Target, an HTH merR-type domain-containing protein: MRLSEIKELLGQLDTIGFQLPNGELVPNHFHVTEVGKITKNFIDCGGTVRNEEVANFQLWNANDYDHRLHPEKLINIIELSEKVLGIDDLEIEVEYQGQTIEKFGLDFDGTYFTLTSKQTDCLAKDKCGIPEEKQKVKLSDINNEPCCSPDGNCC

Starting design, an 89-residue minibinder: GELSEEEKEEVEEIAEEYGLDEYEYEVLEALAEVIYNNGYSTDFLKDVFYAMLNEYSYSEIEDIAESYGVYSEEEQIAIYQAMMKYLFQ

Backbone model:
């Protein structure tokens, strides 16, 4: 979900709710403590240089149980952050507290903004795999250490 | 820039008029510093602060700023940064 999409949805809502992947709700007294841009520059396991940008929201709960973030206020936070920081219409990533800071994608189910699970992966699957032919070959060889899961092409 | 004694008195009067809590008063002071340091009026301060408290849209706040002759993007951004303290509550 992009910044433009969440602003459009917020304009149609009376309340804001977030739902975790397990179906539990983020407490209604949550705060948004950060709105910003995250830039990731990296080299993947296939040797490709990649540059990624996301808009970041951080959710946090305190002891102010009567707190409510209204849709109009969140739209203002987003628009002012876009102006101050020069943020483009990026995809949204949400941070929330688990055992450590957890990162989620964002979707909408018609009632709640759903925090979607993210997974680690090999972006260069086509370039990481051991060819099937080489894996079958030798009675004397023990296949020691695949670099990826049994069905993967990762390094 | 710190607020002058006269500017502090104006801020205190606004705080009393609106019945502000301690946090809202701190936000009003932050806005006043930006607005008065750029040579703008107490009327502008009151209109921006009222718009913020009543959750006016970004475009409505921008229109208020322009009606007072605040066209500089840098000055508008400074006002918006001071407002962010309230918006994150």
């Amino acid at each position: 979900m992009r910044l433009s999409e969440i602003k459009e949805l917020l304009g149609q809502l009376d309340t804001i709710g977030f739902q975790l992947p397990n179906g539990e709700l983020v407490p209604n007294h949550f705060h948004v403590t950060e709105v910003g841009k995250i830039t990731k520059n990296f080299i993947d396991c296939g040797g490709t240089v990649r540059n990624e940008e996301v808009a970041n929201f951080q959710l946090w709960n305190a002891n102010d149980y009567d707190h409510r973030l209204h849709p109009e206020k969140l739209i203002n936070i987003i628009e002012l952050s876009e102006k101050v920081l020069g943020i483009d219409d990026l995809e949204i990533e949400v941070e929330y507290q688990g055992q450590t800071i957890e990162k989620f994608g964002l979707d909408f189910d018609g009632t709640y903004f759903t925090l979607t699970s993210k997974q680690t992966d090999c972006l260069a699957k086509d370039k990481c795999g051991i060819p099937e032919e080489k894996q079958k070959v030798k009675l004397s060889d023990i296949n020691n250490e695949p670099c990826c899961s049994p069905d993967g092409n990762c390094c | 820039g710190e607020l002058s004694e006269e500017e502090k008195e104006e801020v205190e009067e606004i705080a009393e008029e609106y019945g502000l809590d301690e946090y809202e008063y701190e936000v009003l002071e932050a806005l006043a510093e930006v607005i008065y340091n750029n040579g703008y009026s107490t009327d502008f301060l009151k209109d921006v602060f009222y718009a913020m408290l009543n959750e006016y849209s970004y475009s409505e706040i921008e229109d208020i700023a322009e009606s007072y002759g605040v066209y500089s993007e840098e000055e508008q951004i400074a006002i918006y940064q001071a407002m962010m303290k309230y918006l994150f509550q």

The site on the target combined helical residues (E72, K73, N76, I77, E79, L80, S81, K83 and V84) with a strand running from H31 to V35 and the loop residues H67 and L69. In the helical part, nonpolar side chains lay among charged and polar ones. The starting design could not be placed on the target with confidence.

All structures and outcomes described here were computed, not measured. Each round edited the working design, meaning the best binder found up to that point. Edits always refer to the binder, and those joined by a slash were made together.

## Round 1: I77Y

The first edit replaced I77, in the binder's fifth helix, with a larger, aromatic tyrosine. Without a reliable starting pose, the isoleucine had no assignable contacts. With I77Y, predicted binding came out weaker than for the working design. The variant also lacked a reliable pose, so no contact explained the loss. The edit was dropped.

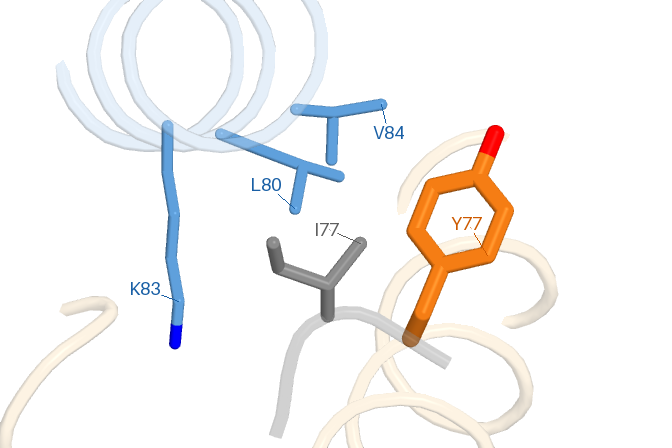
I77Y near target L80, K83 and V84, with the old side chain in gray, the new one in orange and target residues in blue. Only one of the repeated predictions is pictured each time, with dashes for its possible hydrogen bonds; the text follows the consensus of the predictions, so the two can differ.

## Round 2: F88Q

Binder F88, at the end of helix 5 and likewise without defined partners, became glutamine. Compared with the working design, F88Q produced looser predicted binding. The placement remained uncertain. Trading an aromatic ring for a polar amide may have removed useful nonpolar surface, and the phenylalanine was kept.

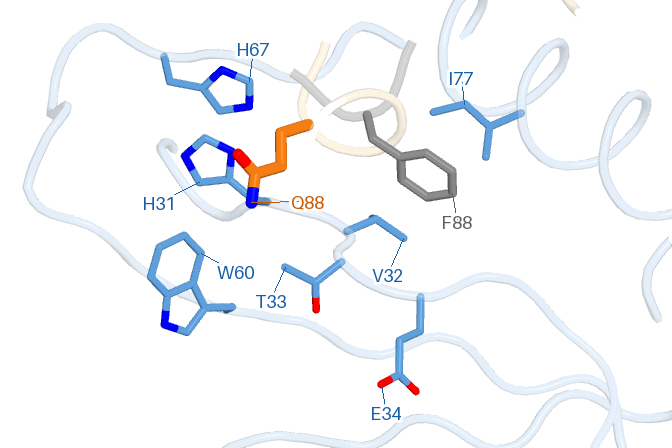
F88Q with target H31, V32, T33, E34, W60, H67 and I77.

## Round 3: Y86E

Glutamate replaced binder Y86, another helix 5 residue whose contacts were unknown. Y86E left the design a weaker binder in the prediction. No dependable complex emerged to show whether the lost ring or the added negative charge was responsible, and the starting sequence remained in use.

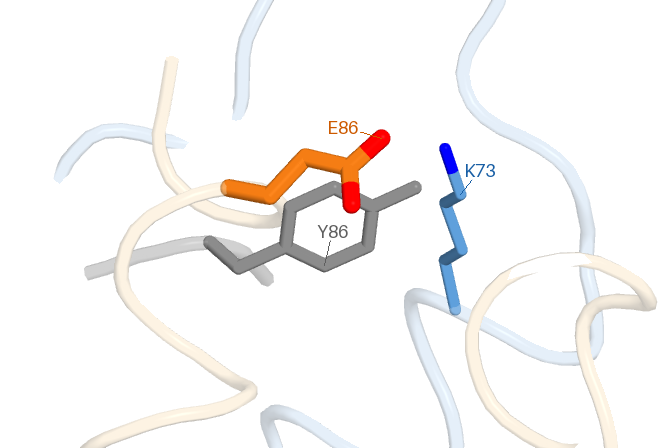
Y86E beside target K73.

## Round 4: Y80W

Binder Y80, in helix 5 and with no established contacts, was enlarged to tryptophan. With Y80W, computed binding came out about equal to that of the working design. The tryptophan could be located against target L80, which suggested that a large ring was tolerated beside this leucine. The contact brought no clear advantage, however, and tyrosine stayed.

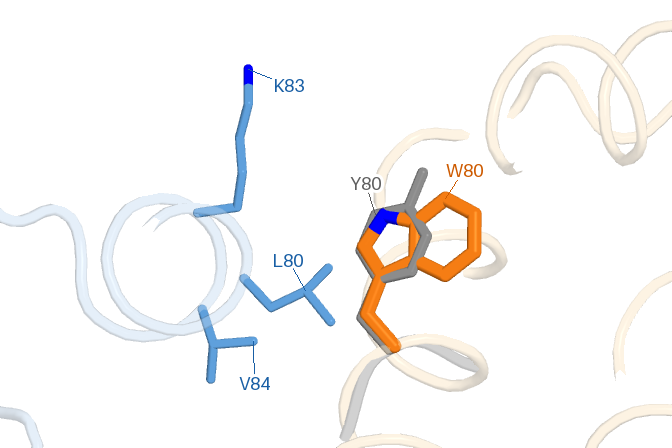
Y80W with target L80, K83 and V84.

## Round 5: E55M

E55, an acidic residue in a binder loop, had no assignable partners when it was changed to methionine. Relative to the working design, E55M produced equivalent predicted binding. The methionine lay against target E72 and K73. A neutral, flexible chain can rest on the carbon portions of such charged residues, but here that apparently added little. The edit was not retained.

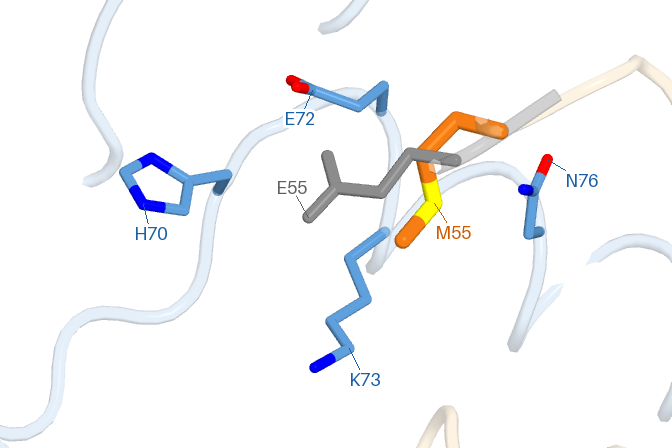
E55M near target H70, E72, K73 and N76.

## Round 6: V70G/Y80M

Binder V70, in a loop, became glycine, while Y80 in helix 5 became methionine. Neither original residue had defined contacts. V70G/Y80M left the design a weaker predicted binder. Its position on the target was unresolved. Glycine may have loosened the loop, or methionine may have been a poor substitute for a ring, but the effects could not be separated. Both edits were discarded.

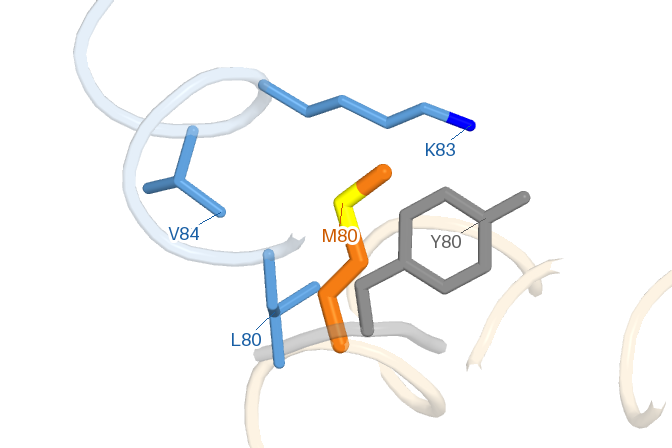
The Y80M edit with target L80, K83 and V84.

## Round 7: Y58A

Y58, in the binder's fourth helix and without known partners, was cut back to alanine. With Y58A, modelled binding came out stronger than for the working design. The binder now took a defined pose, with A58 resting against target L80 and K83. A methyl group probably let helix 4 approach the target more comfortably than a bulky ring did, and alanine also favors helical structure. The Y58A variant became the working design.

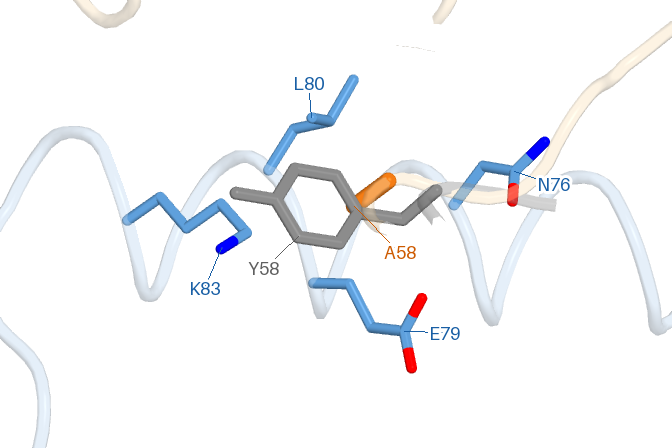
Y58A among target N76, E79, L80 and K83.

## Round 8: E55L

Binder E55 was next changed to leucine. In the new working design, this loop glutamate touched target K73 and made a backbone hydrogen bond to target N76, while sitting close to the like charge of target E72. Compared with that design, E55L produced much tighter predicted binding.

The leucine packed against target E72, K73 and N76 and preserved the hydrogen bond. Elsewhere, binder A58 gained a backbone hydrogen bond to target E79, binder M83 met target L80, and binder L87 met target N76. In exchange, binder Y56 lost its backbone hydrogen bond to target N76, binder A58 left target L80, and binder E62 lost its salt bridge with target K83.

Relief of charge repulsion probably helped. Yet methionine had also removed the charge in round 5, to no clear benefit, so leucine's branched shape or the presence of Y58A may have mattered too. E55L was carried forward.

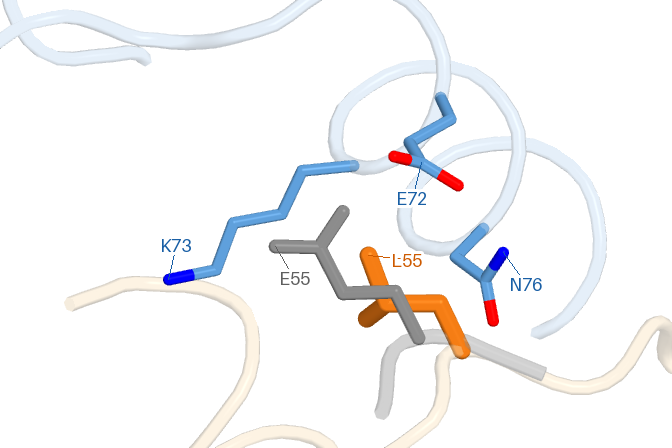
E55L with target E72, K73 and N76.

## Round 9: L55H/Y80P

Histidine replaced binder L55, the loop residue touching target E72, K73 and N76, and proline replaced binder Y80, which lay against target L80 and K83. L55H/Y80P left the design a far weaker binder in the prediction. The defined pose disappeared. Proline lacks the backbone NH needed for helical hydrogen bonding and may have distorted helix 5, although the more polar histidine could also have contributed. Neither edit was kept.

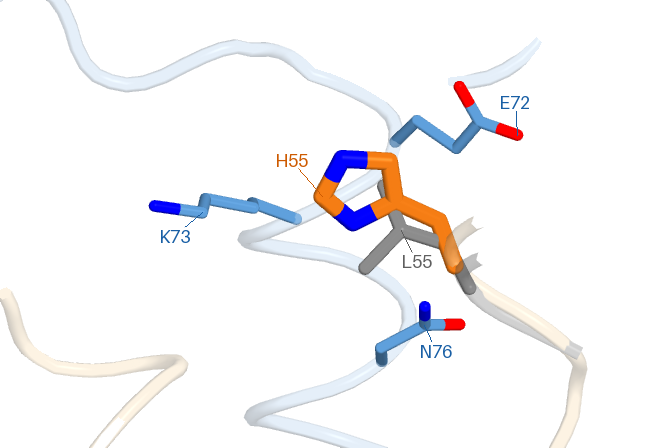
The L55H edit beside target E72, K73 and N76.

## Round 10: Y80E

Binder Y80 was then changed alone, putting glutamate where the ring had met target L80 and K83. With Y80E, predicted binding came out far weaker than for the working design.

The glutamate still touched both residues and formed a salt bridge with the lysine. Binder F88 gained contact with target E34 and V35, but the hydrogen bond from binder A58 to target E79 was lost, as was the packing of binder M83 on target L80. An exposed salt bridge probably could not repay the cost of replacing a broad ring with a charge beside a leucine. The edit was rejected.

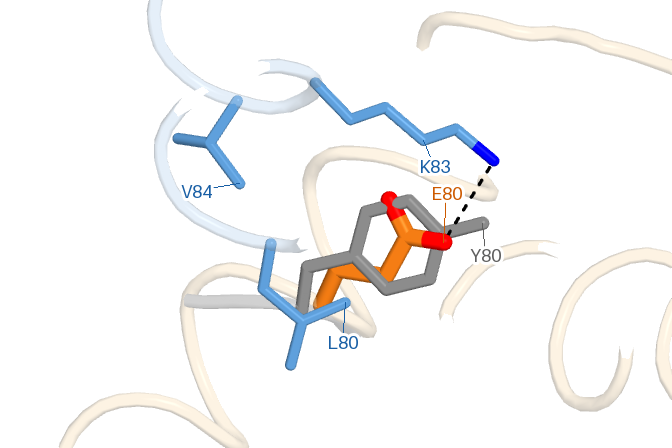
Y80E near target L80, K83 and V84.

## Round 11: Y80F/M83R

In helix 5, binder Y80 became phenylalanine and binder M83 became arginine. Both had touched target L80, and the tyrosine also reached target K83. Against the working design, Y80F/M83R produced much looser computed binding. The binder could no longer be placed reliably. Arginine may have been unsuitable near the target's nonpolar L80 and positive K83, but the missing hydroxyl could also have played a part. The pair was set aside.

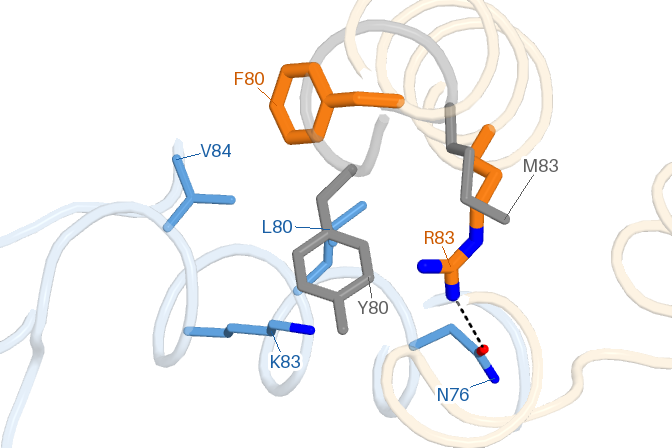
Y80F/M83R with target N76, L80, K83 and V84.

## Round 12: F88W

Binder F88, whose ring lay between the target's strand (V32 and T33) and its helical I77, was enlarged to tryptophan. F88W left the design a far weaker predicted binder.

The tryptophan formed a hydrogen bond to the backbone of target V32 and packed against target E34, V35 and I77. Meanwhile, binder M84 shifted from target I77 to S81, and binder Q89 lost its backbone hydrogen bond to target H67. The larger ring seemed to win its own contacts by displacing its neighbors. Phenylalanine was retained.

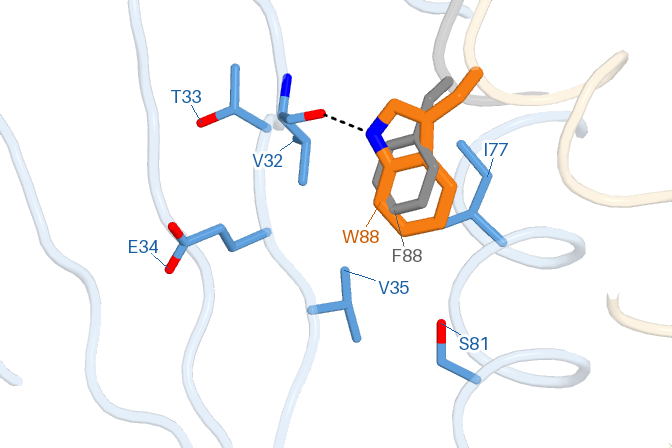
F88W among target V32, T33, E34, V35, I77 and S81.

## Round 13: A58Y

This edit restored the original tyrosine in helix 4, where binder A58 touched target K83 and made a backbone hydrogen bond to target E79. With A58Y, modelled binding came out far weaker than for the working design.

The tyrosine lay against target L80 and K83, without the bond to E79. Binder Y56 regained its backbone hydrogen bond to target N76, and binder F88 reached target E34, but these gains evidently did not compensate. As in round 7, a small side chain appeared to allow a better fit between the helices, and alanine stayed.

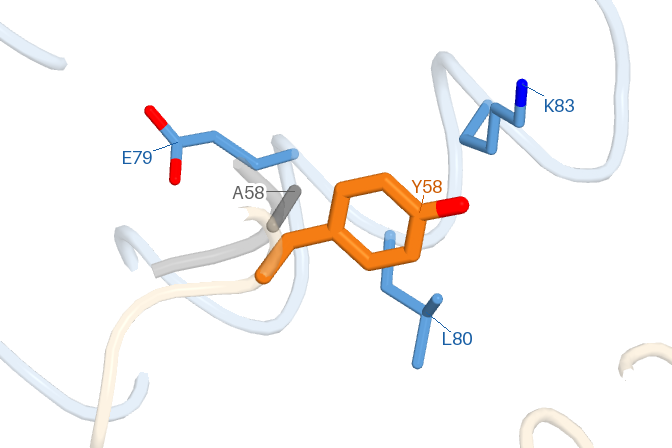
A58Y beside target E79, L80 and K83.

## Round 14: L87R

Arginine replaced binder L87, a helix 5 residue in contact with target N76 and L80. Compared with the working design, L87R produced much looser predicted binding. No trustworthy pose remained. A likely reason was that the edit put a charge against target L80 and near the positive K73, where it would be costly to bury. The working design was unchanged.

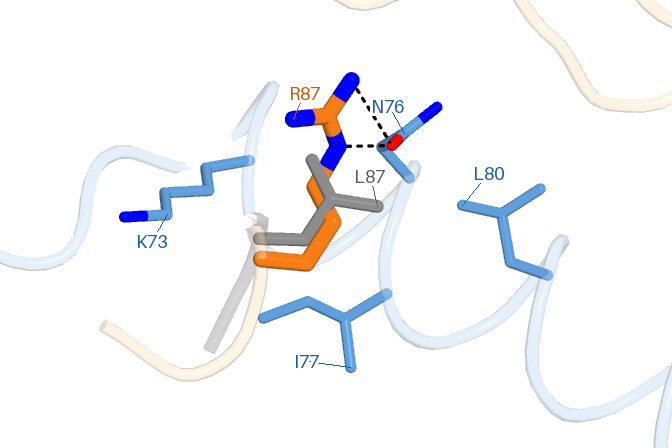
L87R with target K73, N76, I77 and L80.

## Round 15: F88N

Binder F88 was changed to asparagine, removing the ring that met target V32, T33 and I77. F88N left the design a much weaker binder by prediction. The complex again became uncertain. A short, polar side chain presumably could not cover this largely nonpolar patch, in agreement with the glutamine result of round 2. The edit was dropped.

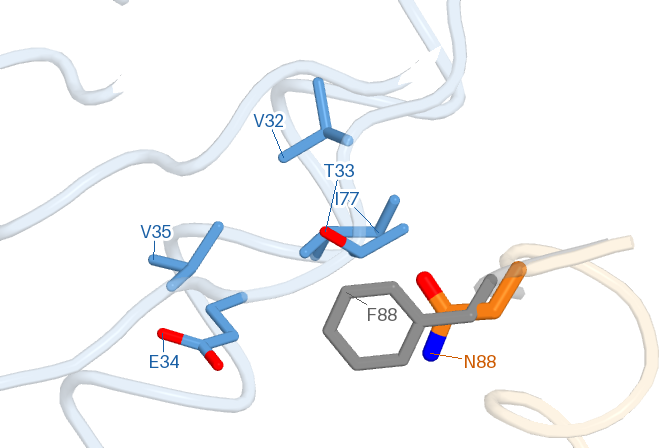
F88N near target V32, T33, E34, V35 and I77.

## Round 16: A65I/L87Y

Binder A65, a helix 4 residue with no persistent target contact, became isoleucine, and binder L87, which touched target N76 and L80, became tyrosine. With A65I/L87Y, predicted binding came out stronger than for the working design.

The tyrosine kept the leucine's partners and extended to target K73 and I77, while binder I65 made no lasting contact. Binder Y56 recovered its backbone hydrogen bond to target N76, and binder A58 packed against target E79 and L80, although binder L55 lost touch with target E72. Broader coverage by the ring was a plausible cause, but neither edit was tested alone, and isoleucine could have acted within the binder's fold. Both were carried forward.

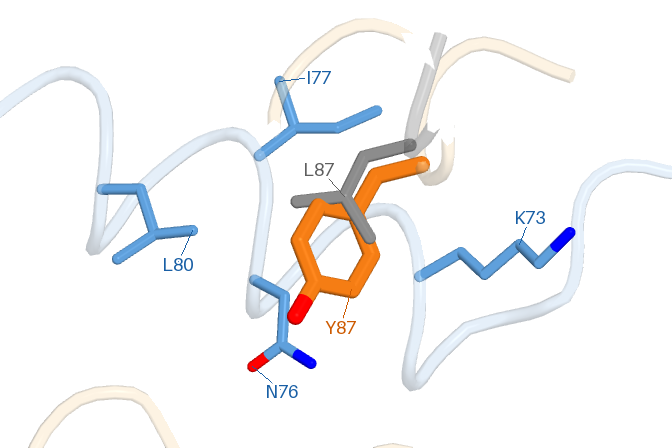
The L87Y edit among target K73, N76, I77 and L80.

## Round 17: Y80F

Binder Y80 now lay across target L80, K83 and V84, and changing it to phenylalanine removed only its hydroxyl. Relative to the working design, Y80F produced looser computed binding. The ring still met target L80 and K83 but no longer reached V84. The hydroxyl may have supplied extra reach or helped orient the ring, so aromatic character alone seemed insufficient. Tyrosine was kept.

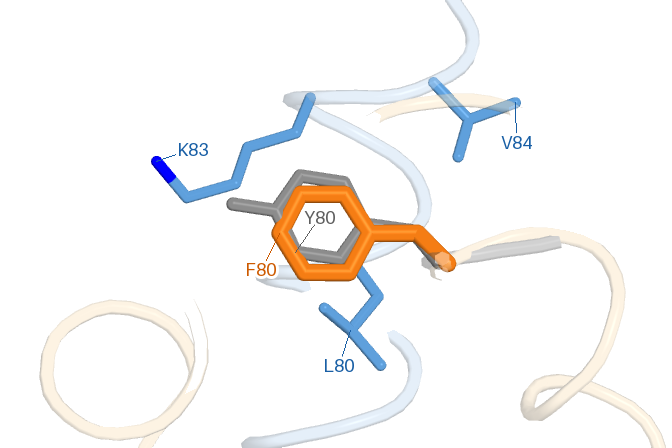
Y80F with target L80, K83 and V84.

## Round 18: S57T

Binder S57, a loop residue that only grazed target N76, became threonine. S57T left the design an about equally good binder in the prediction. The threonine made the same marginal contact, so its extra methyl group probably found little to pack against. The edit was not adopted.

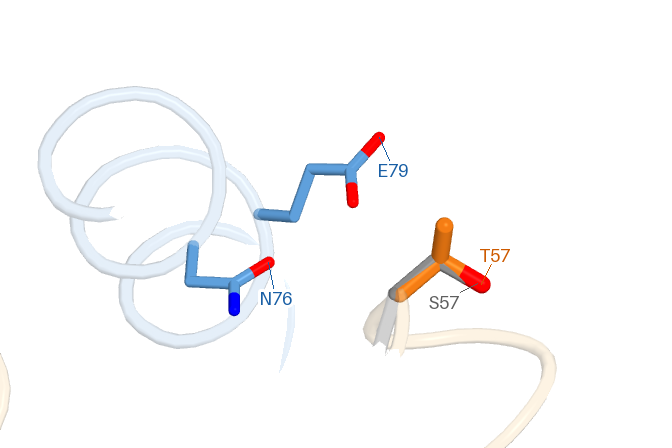
S57T near target N76 and E79.

## The final design

The best design overall was that of round 16, which carried E55L/Y58A/A65I/L87Y. It had a confidently modelled interface and was predicted to bind far better than the starting design.

Final sequence: GELSEEEKEEVEEIAEEYGLDEYEYEVLEALAEVIYNNGYSTDFLKDVFYAMLNLYSASEIEDIIESYGVYSEEEQIAIYQAMMKYYFQ

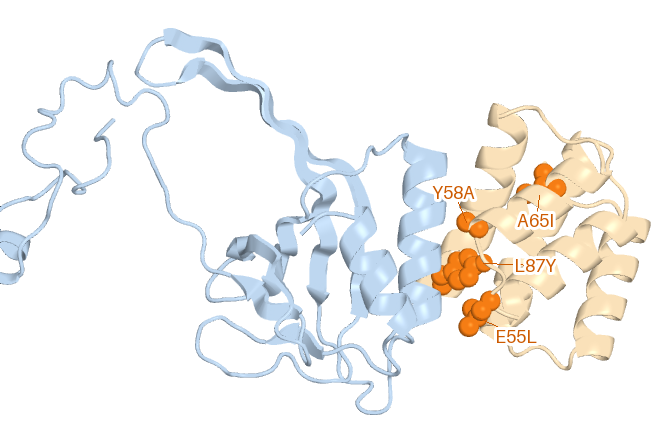
The whole final complex, with the target in pale blue, the binder in pale orange and side chains that differ from the start as orange spheres.

## What the target wanted from a binder

The predictions favored a binder helix that covered target I77, L80 and V84 with aromatic and nonpolar side chains. Binder Y80 spanned target L80, K83 and V84, and no replacement improved on it. Binder Y87, introduced together with I65, reached from target K73 to L80. Binder F88 fitted against target V32, T33 and I77, where both a larger ring and polar amides fared worse. Binder I77, Q81, M83, M84 and Y86 completed this face.

Beside that helix, the predictions favored leucine at binder position 55, against target K73, and a small alanine at position 58, against target E79 and L80. Polar contacts bordered the interface, though none was tested by a direct edit: binder Y56 and Q89 made backbone hydrogen bonds to target N76 and H67, respectively, and binder E62 paired with target K83.

The predictions disfavored an acidic side chain near target E72, a bulky ring at binder position 58, and the charged replacements tried along the contact face of helix 5. A new salt bridge or hydrogen bond did not improve predicted binding when it came at the expense of the surrounding fit.